Designing a minibinder for an acidic, helical site on a sigma factor domain protein

A surface rich in charge poses a chemical problem: its side chains are already well served by water, and a binder must repay the cost of displacing that water. The site here mixes aspartates and glutamates with arginines and nonpolar residues, mostly on helices. It belongs to the RNA polymerase sigma factor 70 region 4 type 2 domain-containing protein of Berryella intestinalis. All structures and outcomes below come from computational prediction, not from measurement.

The target: MAGRWAAEYFEGVRRAVRDLADARALLESGGEQWRPDGGRGSGPSDPTAAAAIRLAELKAKREEWAEAASQCEAAIGEGLAVIEGVRAFFSMLYGDNGSEYADVLDMLYVDRLTVKQAARIMRCSEFTVKSRRARAIRWLDAVGKARALDLAERSVLCADRGDGGGGCGDA

The starting binder, 80 residues long: MKLTEEEKRKIAEIERKFLELLREEFPGAPSLKEAKEFYKKKVKEYGIRPGKYAPEIRRAFRRALVKFVFEQEKKAKRRR

Backbone model:
């Protein structure tokens, strides 16, 4: 396997964000409006049994959608942690300005903004957005997901001592 | 990381509050730098100590900021 993993990984995060929204919409719509038809002699010889079967089928569908949502939430949660590893590393290099490397990933893959929209919010060129993304991706490809996640965990612990405390030489 | 349903609800409330604060403070879309300074000021002003929730609270502010910027873009388009 080539060492270029991070771009595809974040496309997966973007898909998971979309898929989570879809699953939640199905969960909100799929269960609450359904009522057993009161079918008193409309078809089956036991209308109560038919209603129970339909209810069991609905429950199984809702469990399927809930499981899909849970899987999406897990994927997104990991992606967010990887982004915090990017923030920790680039903030160590560049101070507060380094946080923008993580901001680009948040905007493009979690908020699902276009490059143009991200550039507008950051008050920079589209070229700069693409460059920061590319450099963050290259770093991730080089160090691997496990290292980024470890750095993210250490960064959260340091946050209890105060945001923006002096540069961490050793994050 | 993994949030309880109560924690998710609290984060959503914080996001809504940040959006209200942005609407009160900025007549137009701020730069990201201005927004980050505003975030630091409000976190300090309200005595918020995020602890392990710092990434989640920062993200709540970012979501509010994105919504606010889009609101300001719609207003600017109508005036043109």
């Amino acid at each position: 396997m080539a060492g270029r993993w991070a771009a595809e990984y974040f496309e997966g995060v973007r898909r998971a964000v979309r898929d989570l929204a879809d699953a939640r919409a199905l969960l909100e719509s799929g269960g609450e409006q359904w009522r057993p038809d009161g079918g008193r002699g409309s078809g089956p010889s036991d209308p109560t049994a038919a209603a129970a079967i339909r209810l069991a089928e609905l429950k199984a569908k809702r469990e399927e959608w809930a499981e899909a949502a849970s899987q999406c939430e897990a994927a997104i949660g990991e992606g967010l942690a990887v982004i915090e590893g990017v923030r920790a590393f680039f903030s160590m290099l560049y101070g507060d300005n380094g946080s923008e490397y993580a901001d680009v990933l948040d905007m493009l893959y979690v908020d699902r903004l276009t490059v143009k929209q991200a550039a507008r919010i950051m008050r920079c060129s589209e070229f700069t957005v693409k460059s920061r993304r590319a450099r963050a991706i290259r770093w991730l490809d080089a160090v691997g997901k496990a290292r980024a996640l470890d750095l993210a965990e250490r960064s959260v612990l340091c946050a209890d001592r105060g945001d923006g405390g002096g540069g961490c030489g050793d994050a | 990381m993994k949030l309880t349903e109560e924690e998710k609800r609290k984060i959503a409330e914080i996001e809504r509050k940040f959006l209200e604060l942005l609407r009160e403070e900025f007549p137009g879309a701020p730069s990201l730098k201005e927004a980050k300074e505003f975030y630091k000021k409000k976190v300090k002003e309200y005595g918020i100590r995020p602890g392990k929730y710092a990434p989640e609270i920062r993200r709540a502010f970012r979501r509010a900021l994105v919504k606010f910027v889009f609101e300001q873009e719609k207003k600017a388009k109508r005036r043109r």

In the starting model, the binder's third helix makes most of the contacts, with help from the second. Each candidate edits the reference, meaning the best design so far, and replaces it only if predicted to bind better.

The first candidate is K36L/R62I. The binder's K36, on helix 2, forms a salt bridge with target D103, and its R62, on helix 3, pairs with D103 and D106. Carrying these edits, the binder is predicted to bind less readily. L36 finds no steady partner, and I62 only grazes target M107 and D111. Binder R58 shifts from target E84 to D103, but apparently cannot make up for the lost charge pairs.

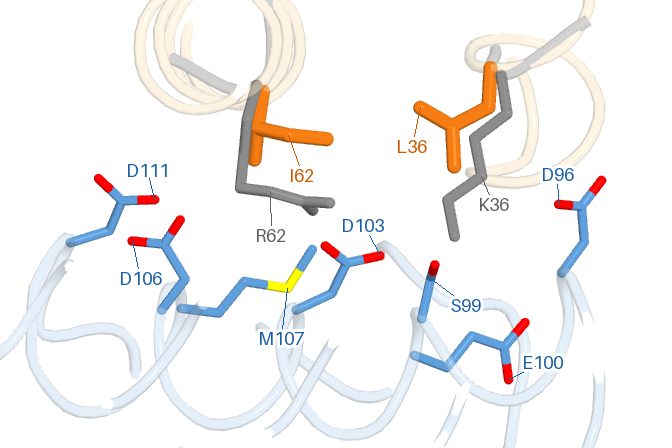
K36L/R62I near target D103, D106, M107 and D111, with old side chains gray, new ones orange and target residues blue. These views use one predicted model apiece and draw its polar contacts as dashes; the text goes by what most predictions agree on, which may be fewer bonds.

A54L/R59Y/E73D changes helix 3. Binder A54 has no steady contact, R59 lies against target L80 and pairs with E84 and D106, and the binder's E73 pairs with target R120. Following these edits, the modelled complex shows greatly impaired binding. The model cannot place the binder reliably, so the new contacts are unknown. Losing arginine's charge or shortening the acid could each be responsible.

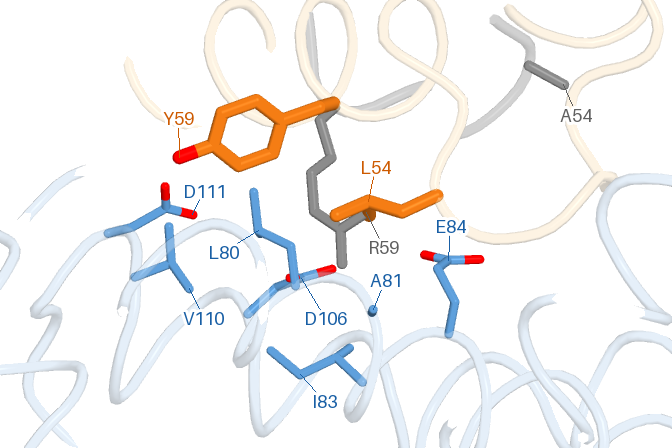
A54L/R59Y near target L80, E84 and D106, with the candidate laid onto the reference pose.

In K40L/F70N, the binder gives up K40, the helix 2 partner of target D96, and F70, a helix 3 ring resting on target L113 and Q117. With these edits introduced, predicted affinity falls. No trustworthy pose emerges, but removing a salt bridge and a nonpolar contact together is a plausible cause.

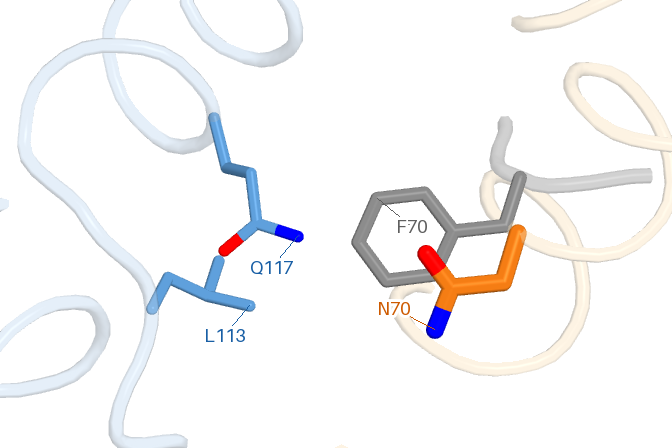
F70N beside target L113 and Q117.

K40R/F70D revisits those positions, keeping a positive charge for target D96 and putting an acid where the ring meets L113. Upon these edits, the complex is expected to form far less readily, again without a dependable pose. Since the charge at binder position 40 survives, suspicion falls on the aspartate, a poor neighbor for leucine, though neither edit is tested alone.

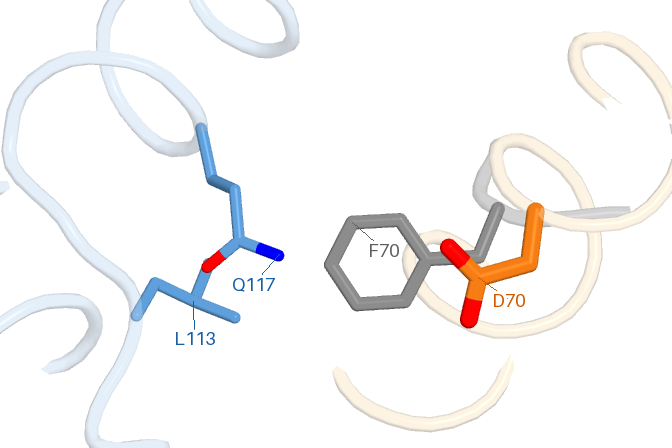
F70D beside target L113 and Q117.

P55E/R62K replaces the binder proline that rests on target E84 early in helix 3, along with the arginine that pairs with D103 and D106. The predicted effect on binding is strongly unfavorable, and the binder's placement is uncertain. The new glutamate may repel target E84, and lysine may not bridge two acids as arginine does.

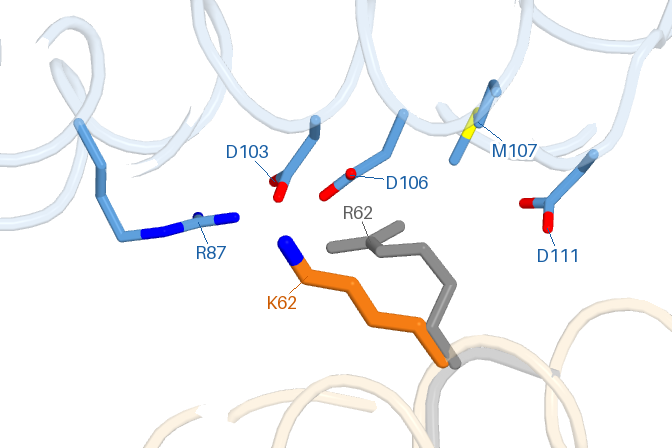
R62K near target D103 and D106, with the candidate laid onto the reference pose.

P30Q/R59K alters a binder loop proline that skims target R123 and the arginine that reaches L80, E84 and D106. So edited, the binder is predicted to bind far less readily, with no reliable pose to inspect. Lysine keeps the charge, so hydrogen-bond geometry may matter more at position 59, or the loop may need proline's stiffness.

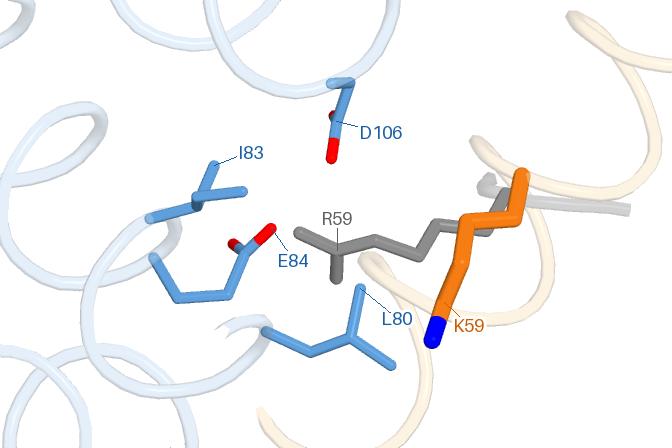
R59K near target L80, E84 and D106, with the candidate laid onto the reference pose.

R63M/E73N removes two charges from helix 3, where binder R63 only brushes target D111 and binder E73 pairs with R120. Following these edits, computed binding is severely impaired and the pose is unresolved. Both candidates that replace this glutamate fare very poorly, which suggests that its reach and charge matter, although both carry other edits.

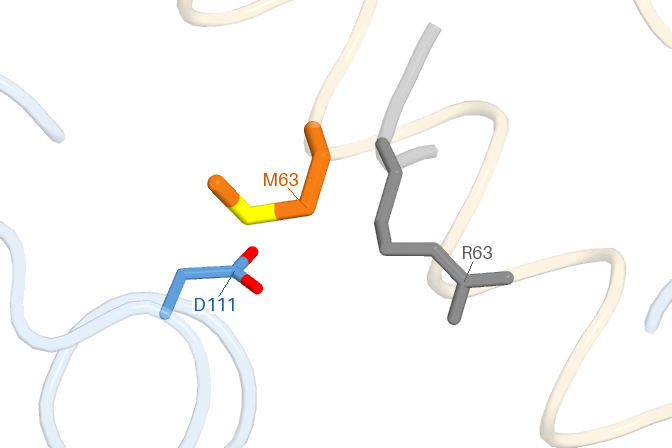
R63M beside target D111.

E37K/R78K changes binder residues on helices 2 and 3 that have no steady target contact. With these edits introduced, predicted affinity holds about steady, and the reference stays. Neither lysine finds a partner. Elsewhere, binder E34 gains a salt bridge to target R123 while R59 loses its own to D106, so the small shifts may cancel.

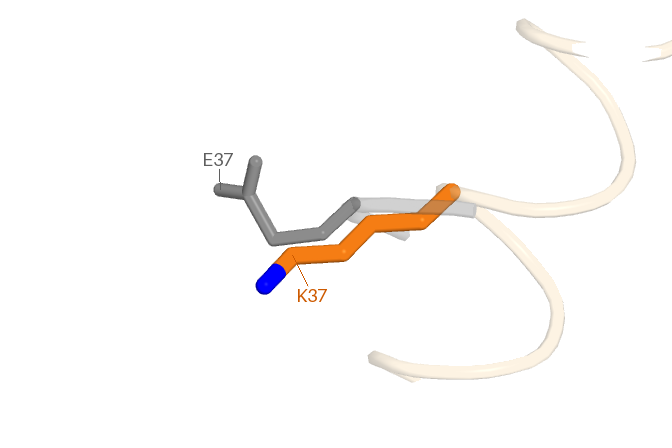
E37K, with no target residue close enough to draw.

Next comes L32I/F70H. Binder L32, on helix 2, sits against target D103 and M122 and makes a backbone hydrogen bond with I121, while F70 covers L113 and Q117. Upon these edits, the complex is predicted to form less readily. I32 keeps only M122, and H70 has no steady contact. Isoleucine's branching near the backbone and histidine's smaller, more polar ring may each loosen the packing.

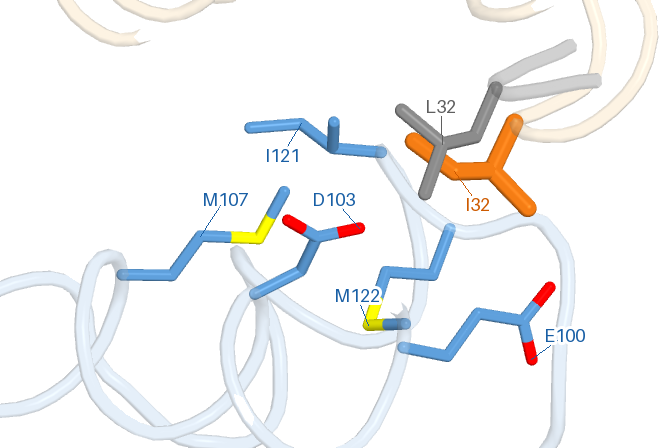
L32I near target D103, I121 and M122.

P55E/R58K/R62W edits helix 3, where binder P55 and R58 meet target E84 and R62 meets D103 and D106. The computed verdict on binding is unfavorable. The binder adopts a different pose, with E55 pairing with target R112, K58 with D111, and W62 lying on D111, L113 and I121. Each new side chain finds a partner, yet the arrangement seems a poorer fit than the one it displaces.

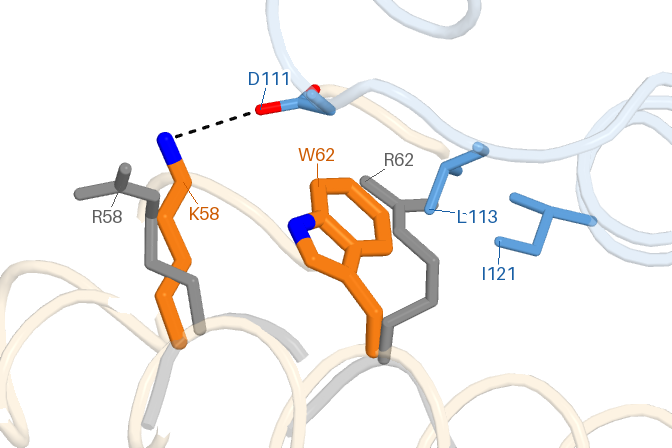
R58K/R62W near target D111, L113 and I121, with the reference laid onto the candidate's pose.

L65Y/V66I enlarges two neighbors on helix 3. Binder L65 has no steady contact, and V66 touches target L113. With this pair in place, the binder is predicted to bind more readily, and it becomes the reference. Y65, I66 and the unedited F70 all now rest on target I121, and I66 also reaches D111. Fuller burial of this nonpolar patch probably outweighs the loss of the contacts that binder L32 and V69 made with I121.

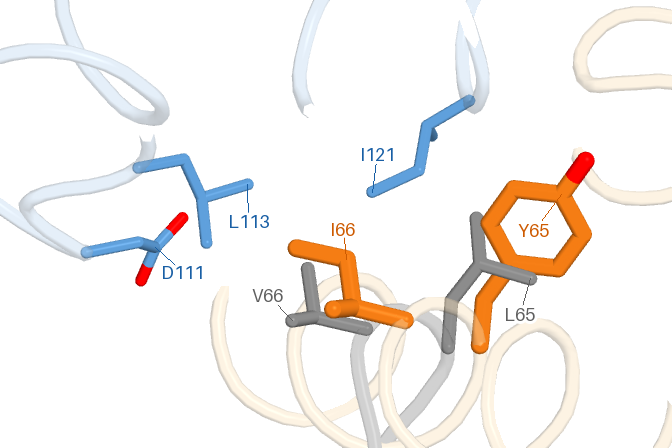
L65Y/V66I near target D111, L113 and I121.

R59H/R62L removes two arginines from helix 3. In the reference, binder R59 contacts target L80 and pairs with E84 and D106, while R62 pairs with D106 but lies close to the like charge of R87. Following these edits, the modelled complex shows greatly improved binding, and both are carried forward. H59 fits against target L80 and V110 and hydrogen-bonds to D106, while L62 lies on D106 and M107. The likely gain is snug packing and less repulsion, with D106 still given a polar partner. Isoleucine at position 62 made only glancing contact in another combination, so shape and neighbors probably matter too.

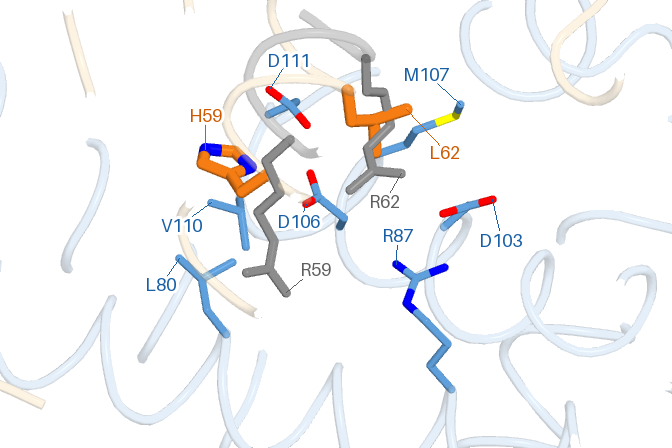
R59H/R62L near target L80, R87, D106, M107 and V110.

K33Q/V69T changes two marginal contacts: binder K33, on helix 2, grazes target N97, and V69, on helix 3, grazes I121. With these edits introduced, predicted affinity falls sharply and no credible pose remains. Such light contacts do not explain so large a loss.

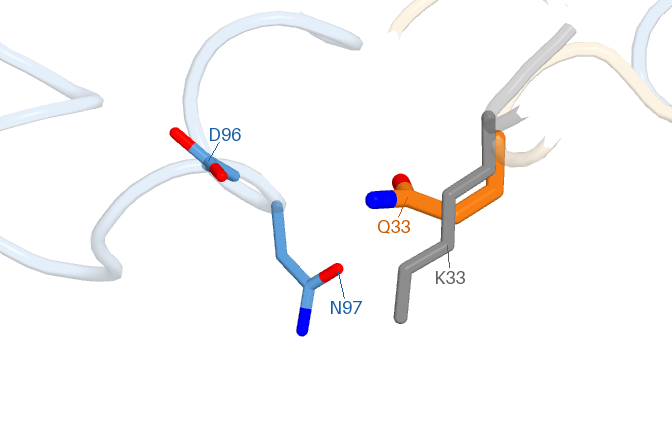
K33Q near target D96 and N97.

E56T/I66M stays on helix 3, where binder E56 skims target G77 and L80, and I66 sits on D111, L113 and I121. Upon these edits, the complex is expected to form less readily. T56 still skims L80 and M66 keeps the same partners, so the contacts offer little explanation. Flexible methionine may simply cost more to hold in place.

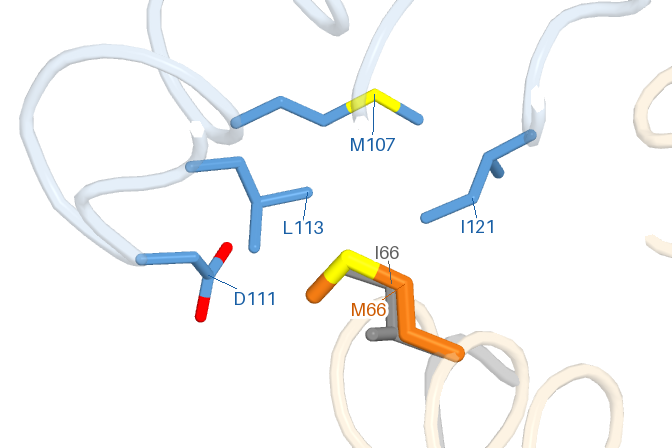
I66M near target D111, L113 and I121.

In Y39K/A54L/R58H, binder Y39 on helix 2 has no steady contact, A54 just reaches target E84 and V156, and R58 pairs with E84 while pressing against the like charge of R87. The predicted effect on binding is favorable, and this becomes the reference. K39 makes no steady contact, L54 nestles among target E84, S155, V156 and A159, and H58 hydrogen-bonds to both E84 and R87. Added burial and relief of repulsion are both plausible reasons. A54L also appeared in a much poorer candidate, so either its companions were to blame there or its value depends on context.

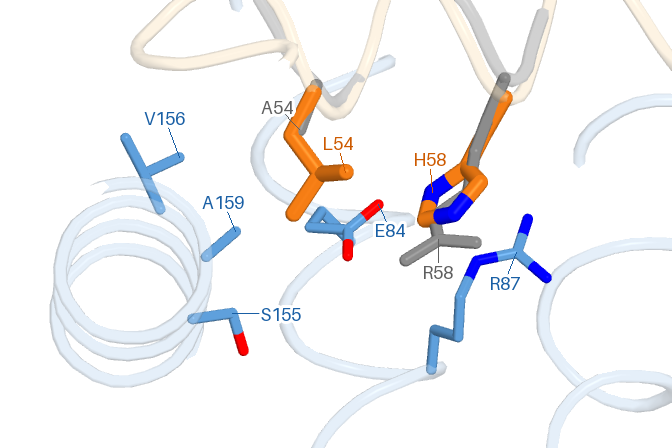
A54L/R58H near target E84, R87, S155, V156 and A159.

L54Y/H59S/L62H replaces the binder leucine beside target V156, the histidine on L80, D106 and V110, and the leucine on D103, D106 and M107. Bearing these edits, the binder is predicted to bind less readily. Y54 loses target S155 and A159, and S59 keeps the hydrogen bond to D106 but loses V110. H62 adds hydrogen bonds to D106 and D111, which apparently do not repay the lost packing.

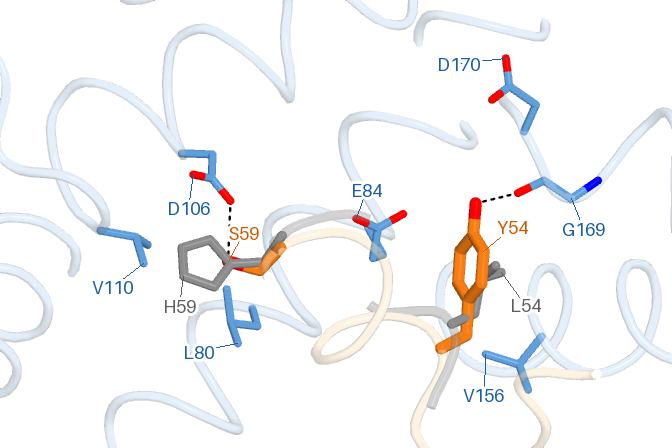
L54Y/H59S near target L80, E84, D106, V110 and V156.

K2E/S31P/F70R touches separate regions. Binder K2 hydrogen-bonds to target S70, the loop residue S31 brushes R123, and F70 rests on L113 and I121. Following these edits, computed binding is essentially unchanged, and the reference stays. E2 loses its partner, P31 settles against target R123, and R70 only skims L113 and Q117. The proline may offset the losses, or binder Y65 and I66 may now make the ring at position 70 less important.

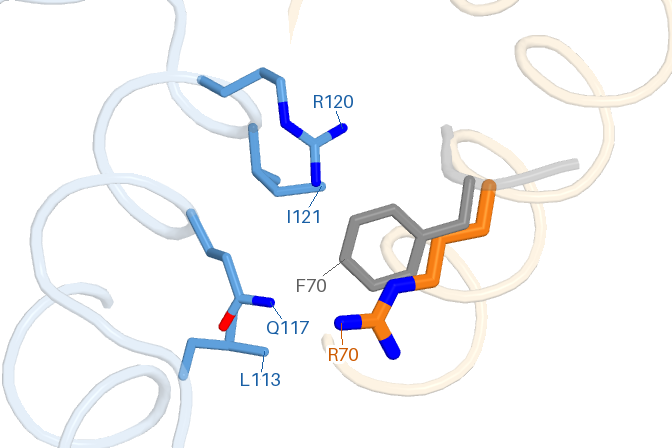
F70R near target L113, Q117, R120 and I121.

In K8N/R49K/H59Y, binder K8 on helix 1 pairs with the target's E73, the loop residue R49 hydrogen-bonds to the backbone of target D160, and H59 hydrogen-bonds to D106. With these edits introduced, predicted affinity falls. N8 and K49 retain only glancing contacts, and Y59 keeps target L80 and V110 but loses D106. Binder L54 also slips from target E84 and S155. The lost polar contacts probably share the blame.

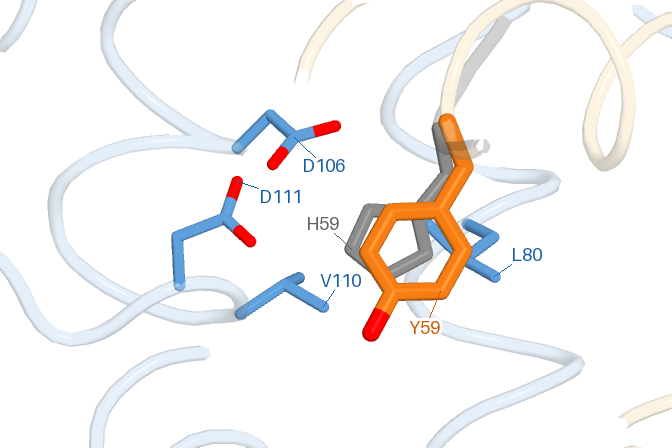
H59Y near target L80, D106 and V110.

The best design overall carries Y39K/A54L/R58H/R59H/R62L/L65Y/V66I. It is predicted to bind far better than the start, and its interface is modelled with confidence.

Its sequence: MKLTEEEKRKIAEIERKFLELLREEFPGAPSLKEAKEFKKKKVKEYGIRPGKYLPEIHHAFLRAYIKFVFEQEKKAKRRR

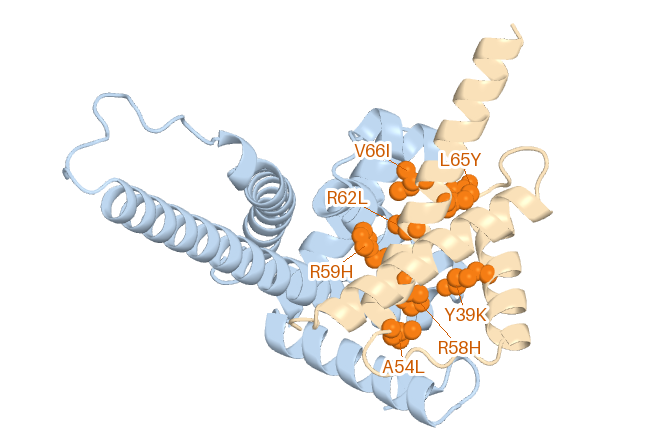
The final complex, with the target pale blue, the binder pale orange and side chains that differ from the start as orange spheres.

For this target, the predictions favor a closely fitted third helix with selective polar contacts, though edits made in groups leave individual credit uncertain. They favor leucine at binder position 54 against target V156 and A159, leucine at 62 against M107, and tyrosine at 65 and isoleucine at 66 over I121. Histidines suit position 58, between the opposite charges of target E84 and R87, and position 59, where a ring can pack on L80 and V110 while hydrogen-bonding to D106. Phenylalanine remains a sound choice at 70, although arginine is tolerated in one later combination.

Around this core, the predictions favor keeping binder L32 on target M122, P55 by E84, and the salt bridges from binder K8, K36, K40 and E73 to target E73, D103, D96 and R120, respectively. Binder K33 and V69 are best left alone. The edits to avoid are those that shorten or neutralize these charged partners, put asparagine or aspartate at 70, or trade fitted packing for extra hydrogen bonds. Acidic as the site is, the favored design meets its center with histidine and leucine in place of arginine.